# Fitting a nanobody to MPT53

This site on MPT53, a soluble secreted antigen from Actinomycetes, poses a mixed chemical problem. A tryptophan and a proline offer nonpolar surface, but around them lie arginines, aspartates and glutamines. A binder has to cover the rings while replacing the hydrogen bonds that any buried polar groups give up with water.

Target sequence: MPRRLTASLAAAAILLAACGPSNAESERSDNAASTPPAAHGQTARVPTQLQFSAKTLDGQPFSGESLSGRPSVLWFWAPWCPRCQRDAPTVAQVAAANAAVTFVGVAARAQLSDMRSFVDTYRLGGITQLDDTDGTIWARFGVTHQPAYAFVDSKGSVDVVKDSMPESQLTERVRALAAR

Starting nanobody: QVQLVESGGGVVQTGDSLMLSCTVSGHTRKIFQAGWFRQTPRKQREFVAAINWSGGTTIYGNSVKGRFTVSRDNAKNMVYLRMNSLKPEDTAVYFCAVYIDTTDDDDDGNYDEYWGQGTQVTVSS

Every structure here, and every gain, loss or tie, is a computational estimate rather than a measurement. Numbering is sequential along each chain and follows no antibody scheme.

At the start, the binder's framework residues F37, F47 and I59 join Y99 of CDR3 around target W80. Binder Q33 hydrogen-bonds to that tryptophan's backbone, and binder N62 to target S113, D114 and S117. Each variant is made from, and compared with, the best design so far, called the baseline.

## Variant 1: Y99W + D101N

Y99W + D101N leaves predicted affinity about the same, and the baseline stands. In CDR3, the larger ring at 99 still rests against target W80. Neutralizing D101 removes its salt bridge to target R83, and binder Y111 loses its packing against target Q146. Either that bridge contributes little or the changes offset each other.

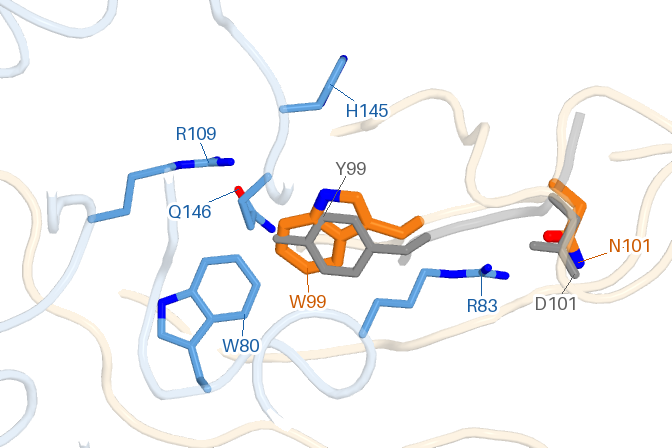
Y99W + D101N near target W80, R83, R109, H145 and Q146, with old side chains gray, new ones orange and target residues blue. Dashes in these pictures mark polar contacts in a single prediction; the text follows the consensus of the predictions, so the two can differ.

## Variant 2: Y111Q

Y111Q is expected to reduce affinity and is dropped. This CDR3 tyrosine lies against target H145 and Q146 and hydrogen-bonds to the backbone and side chain of Q146. With glutamine, the binder cannot be placed reliably. Glutamine can still form hydrogen bonds, so the tyrosine's ring or reach may be what is missing.

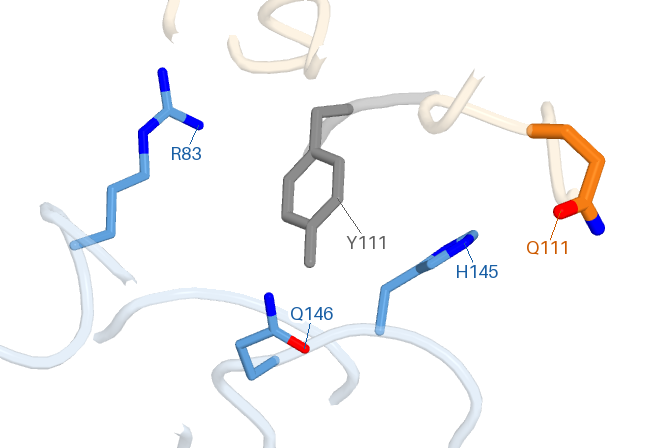
Y111Q overlaid on the baseline pose, beside target R83, H145 and Q146.

## Variant 3: N110D + Y111N

N110D + Y111N scores below the baseline and is set aside. In CDR3, N110 only grazes target R83, K162 and D163, whereas Y111 is closely engaged. The variant has no dependable pose from which to read new contacts. Losing the tyrosine is a plausible cause, though the aspartate's effect cannot be separated.

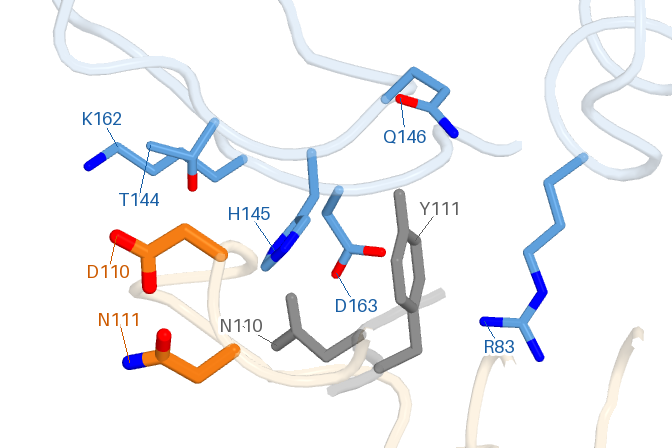
N110D + Y111N overlaid on the baseline pose, near target R83, H145, Q146, K162 and D163.

## Variant 4: Y111R

With Y111R, predicted affinity decreases sharply, so the tyrosine stays. The model gives no trustworthy placement for this variant. Arginine removes the aromatic ring from target H145 and Q146, and it may also bring positive charge uncomfortably near target R83.

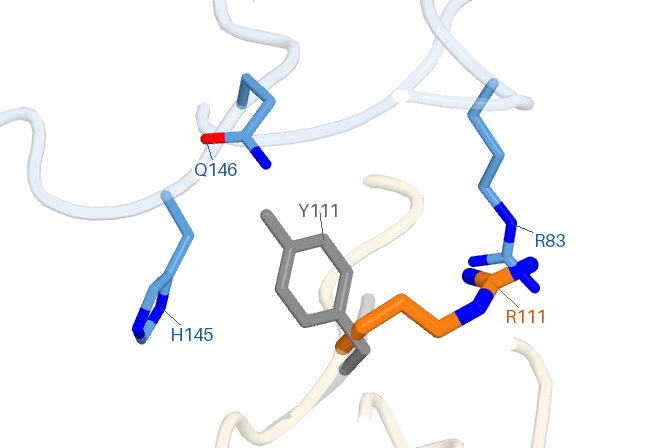
Y111R superimposed on the baseline pose, with target R83, H145 and Q146.

## Variant 5: G55S

G55S is computed to be favorable and becomes the baseline. Neither residue at this CDR2 position makes lasting contact with the target. Elsewhere, binder Q33 gains packing against target W80, the backbone of binder G109 gains a hydrogen bond to target D163, and binder N52 eases away from target P82. Serine may restrict the loop's flexibility, but any effect appears indirect.

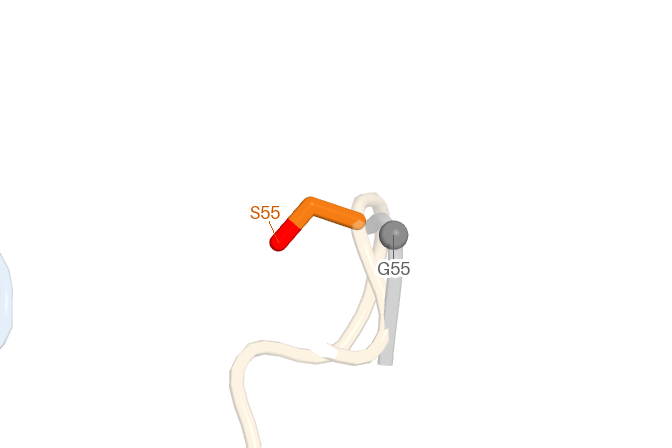
G55S, with no target residue near enough to draw.

## Variant 6: N52R

The N52R variant is expected to be a weaker binder and is not kept. In CDR2, asparagine only brushes target P82, while arginine settles against it. However, binder Q33 loses its hydrogen bond to target W80, binder D101 its salt bridge to target R83, and binder E113 its packing against target H145. The local gain seems to cost fit across the interface.

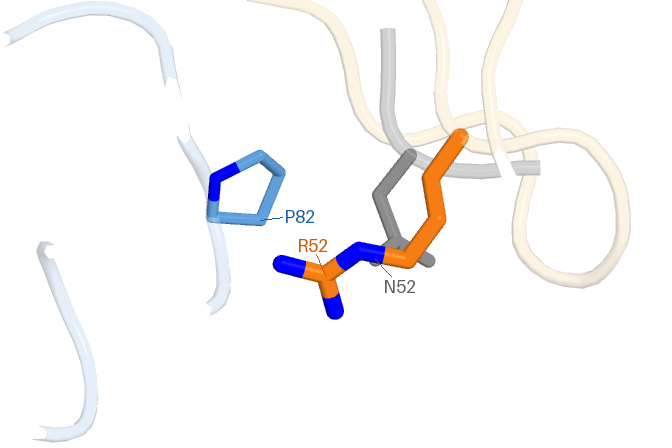
N52R beside target P82.

## Variant 7: Y99F + D108S

Predicted affinity increases with Y99F + D108S, and both CDR3 changes join G55S in the baseline. Phenylalanine keeps the contact with target W80 without tyrosine's hydroxyl, although binder Q33 loses its packing there. Serine replaces a negative charge close to target D163 and touches that residue only lightly. Relief of repulsion and a less polar ring are both reasonable explanations, and this pairing cannot distinguish them.

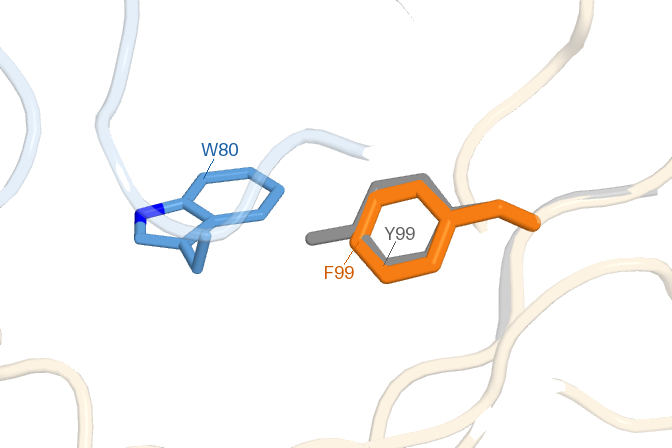
Y99F beside target W80, with the earlier binder overlaid on the new pose.

## Variant 8: F99Y + G109I

F99Y + G109I scores far below the baseline and is discarded. Beforehand, F99 meets target W80 and the backbone of G109, also in CDR3, hydrogen-bonds to target R83. Afterward, the binder's placement is uncertain. Earlier designs accommodate Y99, so suspicion falls on the branched isoleucine, which may forbid a loop shape that glycine allows. The changes are not tested separately, however.

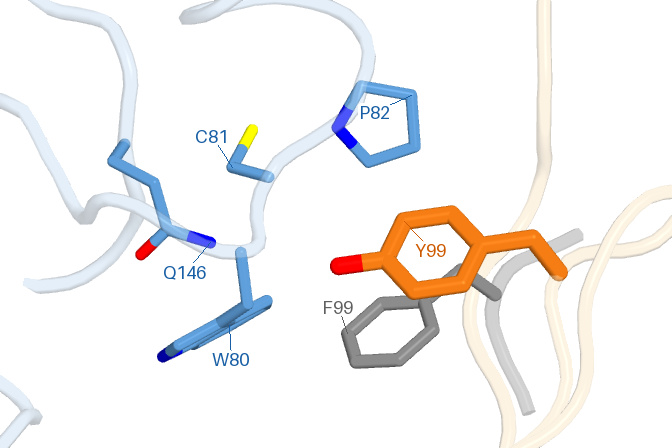
F99Y with target W80, C81, P82 and Q146.

## Variant 9: N52R

On the present baseline, N52R is computed to be strongly unfavorable and is rejected. The asparagine now has no persistent target contact, and the arginine lands near target R86, where like charges probably repel. Hydrogen bonds also disappear between binder E46 and target Q111, binder N62 and target S113, and binder G109 and target R83. The same substitution can thus meet different neighbors in a different background.

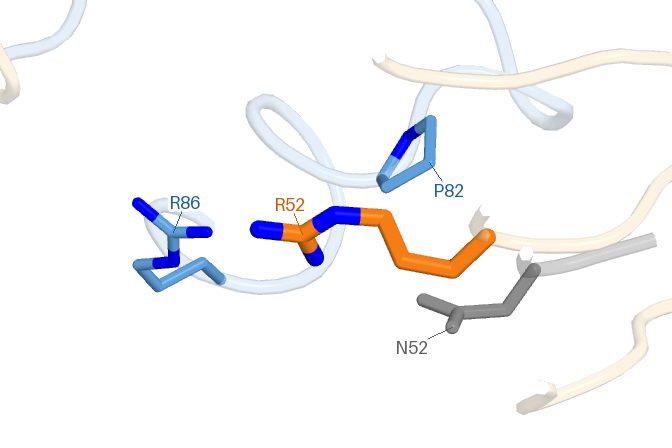
N52R near target P82 and R86.

## Variant 10: S54R

S54R is expected to enhance affinity and is carried forward. Neither serine nor arginine at this CDR2 position engages the target steadily, though binder F47 gains a contact with target A110. The contacts offer no direct explanation. Comparison with N52R does suggest that an added charge has to be judged by exactly where it sits.

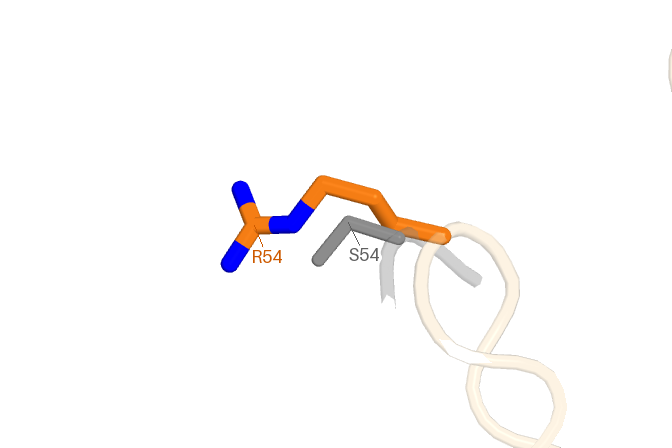
S54R, with no target residue within drawing distance.

## Variant 11: F32M

Predicted affinity decreases greatly with F32M, and the baseline is retained. Both side chains at this CDR1 position lie against target R83, but binder N62 loses a hydrogen bond to target D114. A flat, rigid ring may support the arginine better than flexible methionine does. Keeping a contact need not mean keeping its quality.

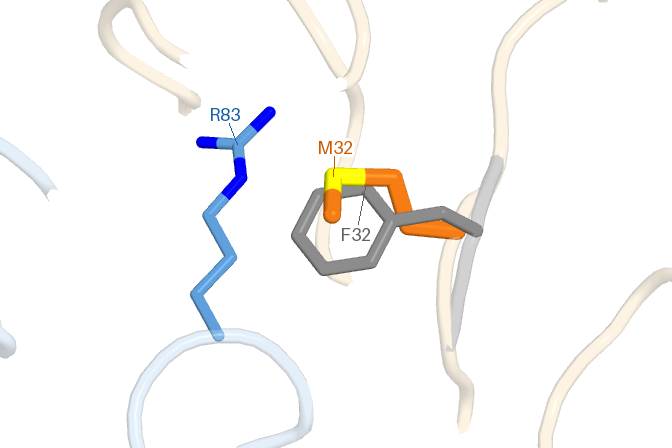
F32M beside target R83, with the earlier binder superimposed on the new pose.

## Variant 12: Y111G

Y111G is expected to give a much weaker binder and is dropped. Removing the side chain erases the packing against target H145 and the hydrogen bonds to target Q146, leaving only a glancing contact with target R83. Binder F47 also parts from target A110. Glycine adds neither bulk nor charge, so the loss probably reflects the tyrosine's own contribution, perhaps along with a looser loop.

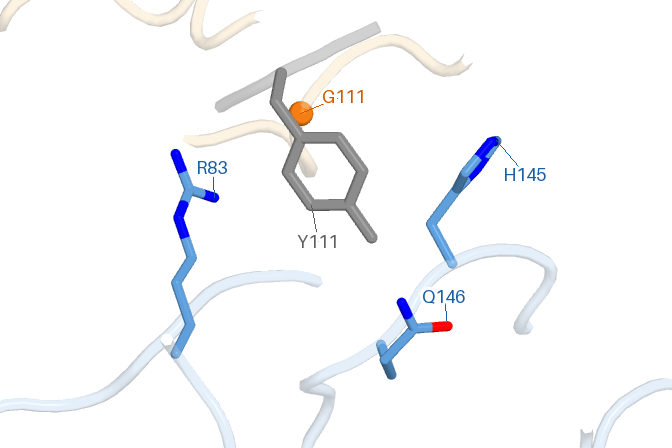
Y111G with target R83, H145 and Q146.

## Variant 13: E113Y

E113Y scores far below the baseline, so the glutamate remains. This CDR3 residue forms a salt bridge with target R109 and leans on target H145. Tyrosine instead meets target W80 and P82, and the binder shifts. Binder F32 trades target R83 for P82, while binder F99 gains both. Binder F47 leaves target A110, and binder N62 loses a hydrogen bond to target D114. The new packing apparently cannot repay the lost charge pair and disturbed fit.

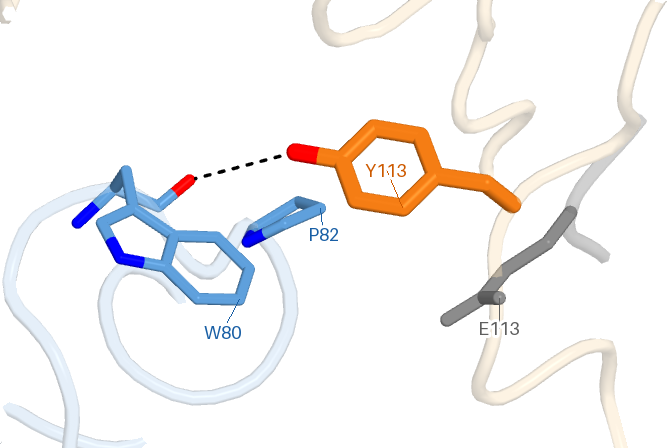
E113Y near target W80 and P82, with the earlier binder overlaid on the new pose.

## Variant 14: G109H + Y111E

G109H + Y111E is computed to be highly unfavorable and is not adopted. In the baseline, the G109 backbone hydrogen-bonds to target R83 and D163, and Y111 holds target H145 and Q146. Neither replacement maintains a target contact, and the pose moves. The result fits the other losses at these positions, without showing how much each change costs.

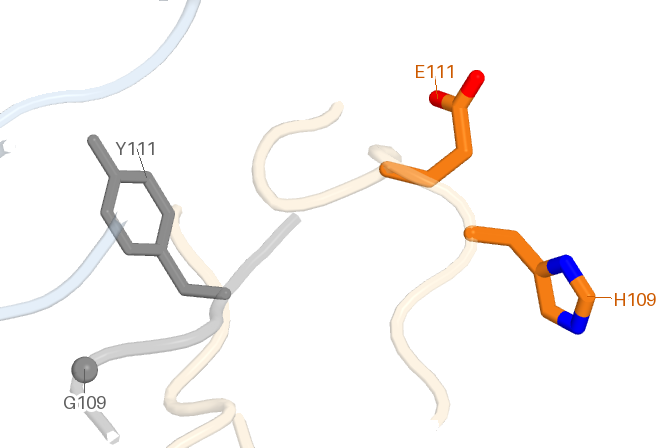
G109H + Y111E, with the earlier binder overlaid on the new pose and no target residue close enough to show.

## Variant 15: D101K + E113T

D101K + E113T is expected to reduce affinity greatly, and neither change is kept. The binder gives up the acids that pair with target R83 and R109, and no reliable pose emerges. Lysine may repel R83, while threonine cannot form a salt bridge with R109. Either or both could account for the decrease.

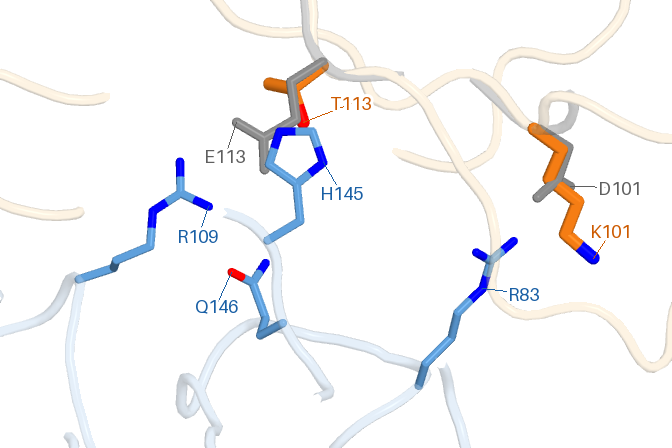
D101K + E113T overlaid on the baseline pose, with target R83, R109, H145 and Q146.

## Variant 16: N110Y

N110Y scores about level with the baseline, which stays in place. Asparagine and tyrosine alike merely skim target R83 and D163. This side chain seems to contribute little, despite sitting between closely engaged CDR3 residues.

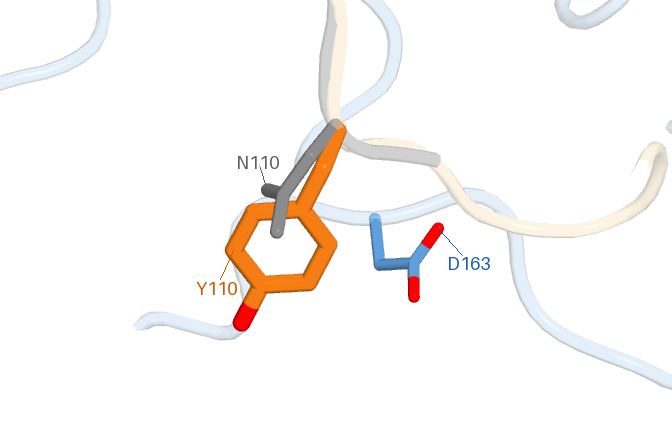
N110Y near target D163, with the earlier binder superimposed on the new pose.

## The resulting design

The best design carries S54R + G55S + Y99F + D108S. Its predicted affinity is far above that of the starting nanobody, and its interface is modelled with confidence.

Final sequence: QVQLVESGGGVVQTGDSLMLSCTVSGHTRKIFQAGWFRQTPRKQREFVAAINWRSGTTIYGNSVKGRFTVSRDNAKNMVYLRMNSLKPEDTAVYFCAVFIDTTDDDDSGNYDEYWGQGTQVTVSS

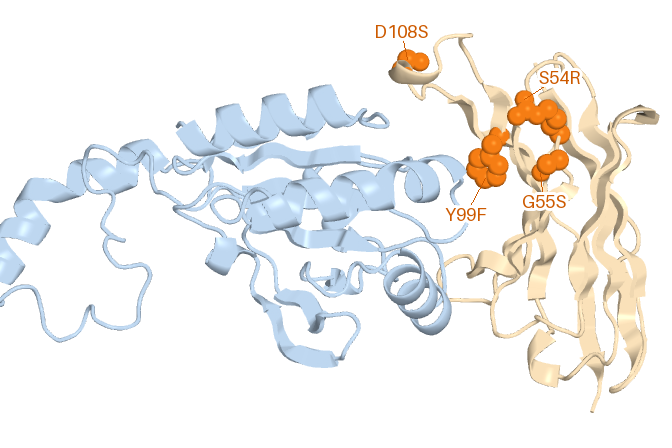
The whole final complex, with the target pale blue, the binder pale orange and side chains that differ from the start as orange spheres.

## What MPT53 wants from a binder

The predictions favor nonpolar cover for target W80, supplied by binder F37, F47, I59 and an aromatic residue at 99. Binder Q33 and N62 add hydrogen bonds, although they, like F37, F47 and I59, are never varied.

The clearest predicted preferences on the binder are tyrosine at 111 for target H145 and Q146, phenylalanine at 32 for target R83, and glutamate at 113 for target R109. Glycine at binder 109 also appears preferred, on the evidence of paired changes only. Binder D101 pairs with target R83, but asparagine there is tolerated alongside Y99W.

At the margins, the predictions favor binder S55 and R54, and a neutral S108 near target D163 in combination with F99. Binder position 110 accepts tyrosine without gain. They disfavor arginine at binder 52, methionine at 32, tyrosine at 113 and every tested replacement of Y111. Bulk at binder 109 and positive charge at 101 also warrant caution, as each appears only in paired changes with large predicted losses.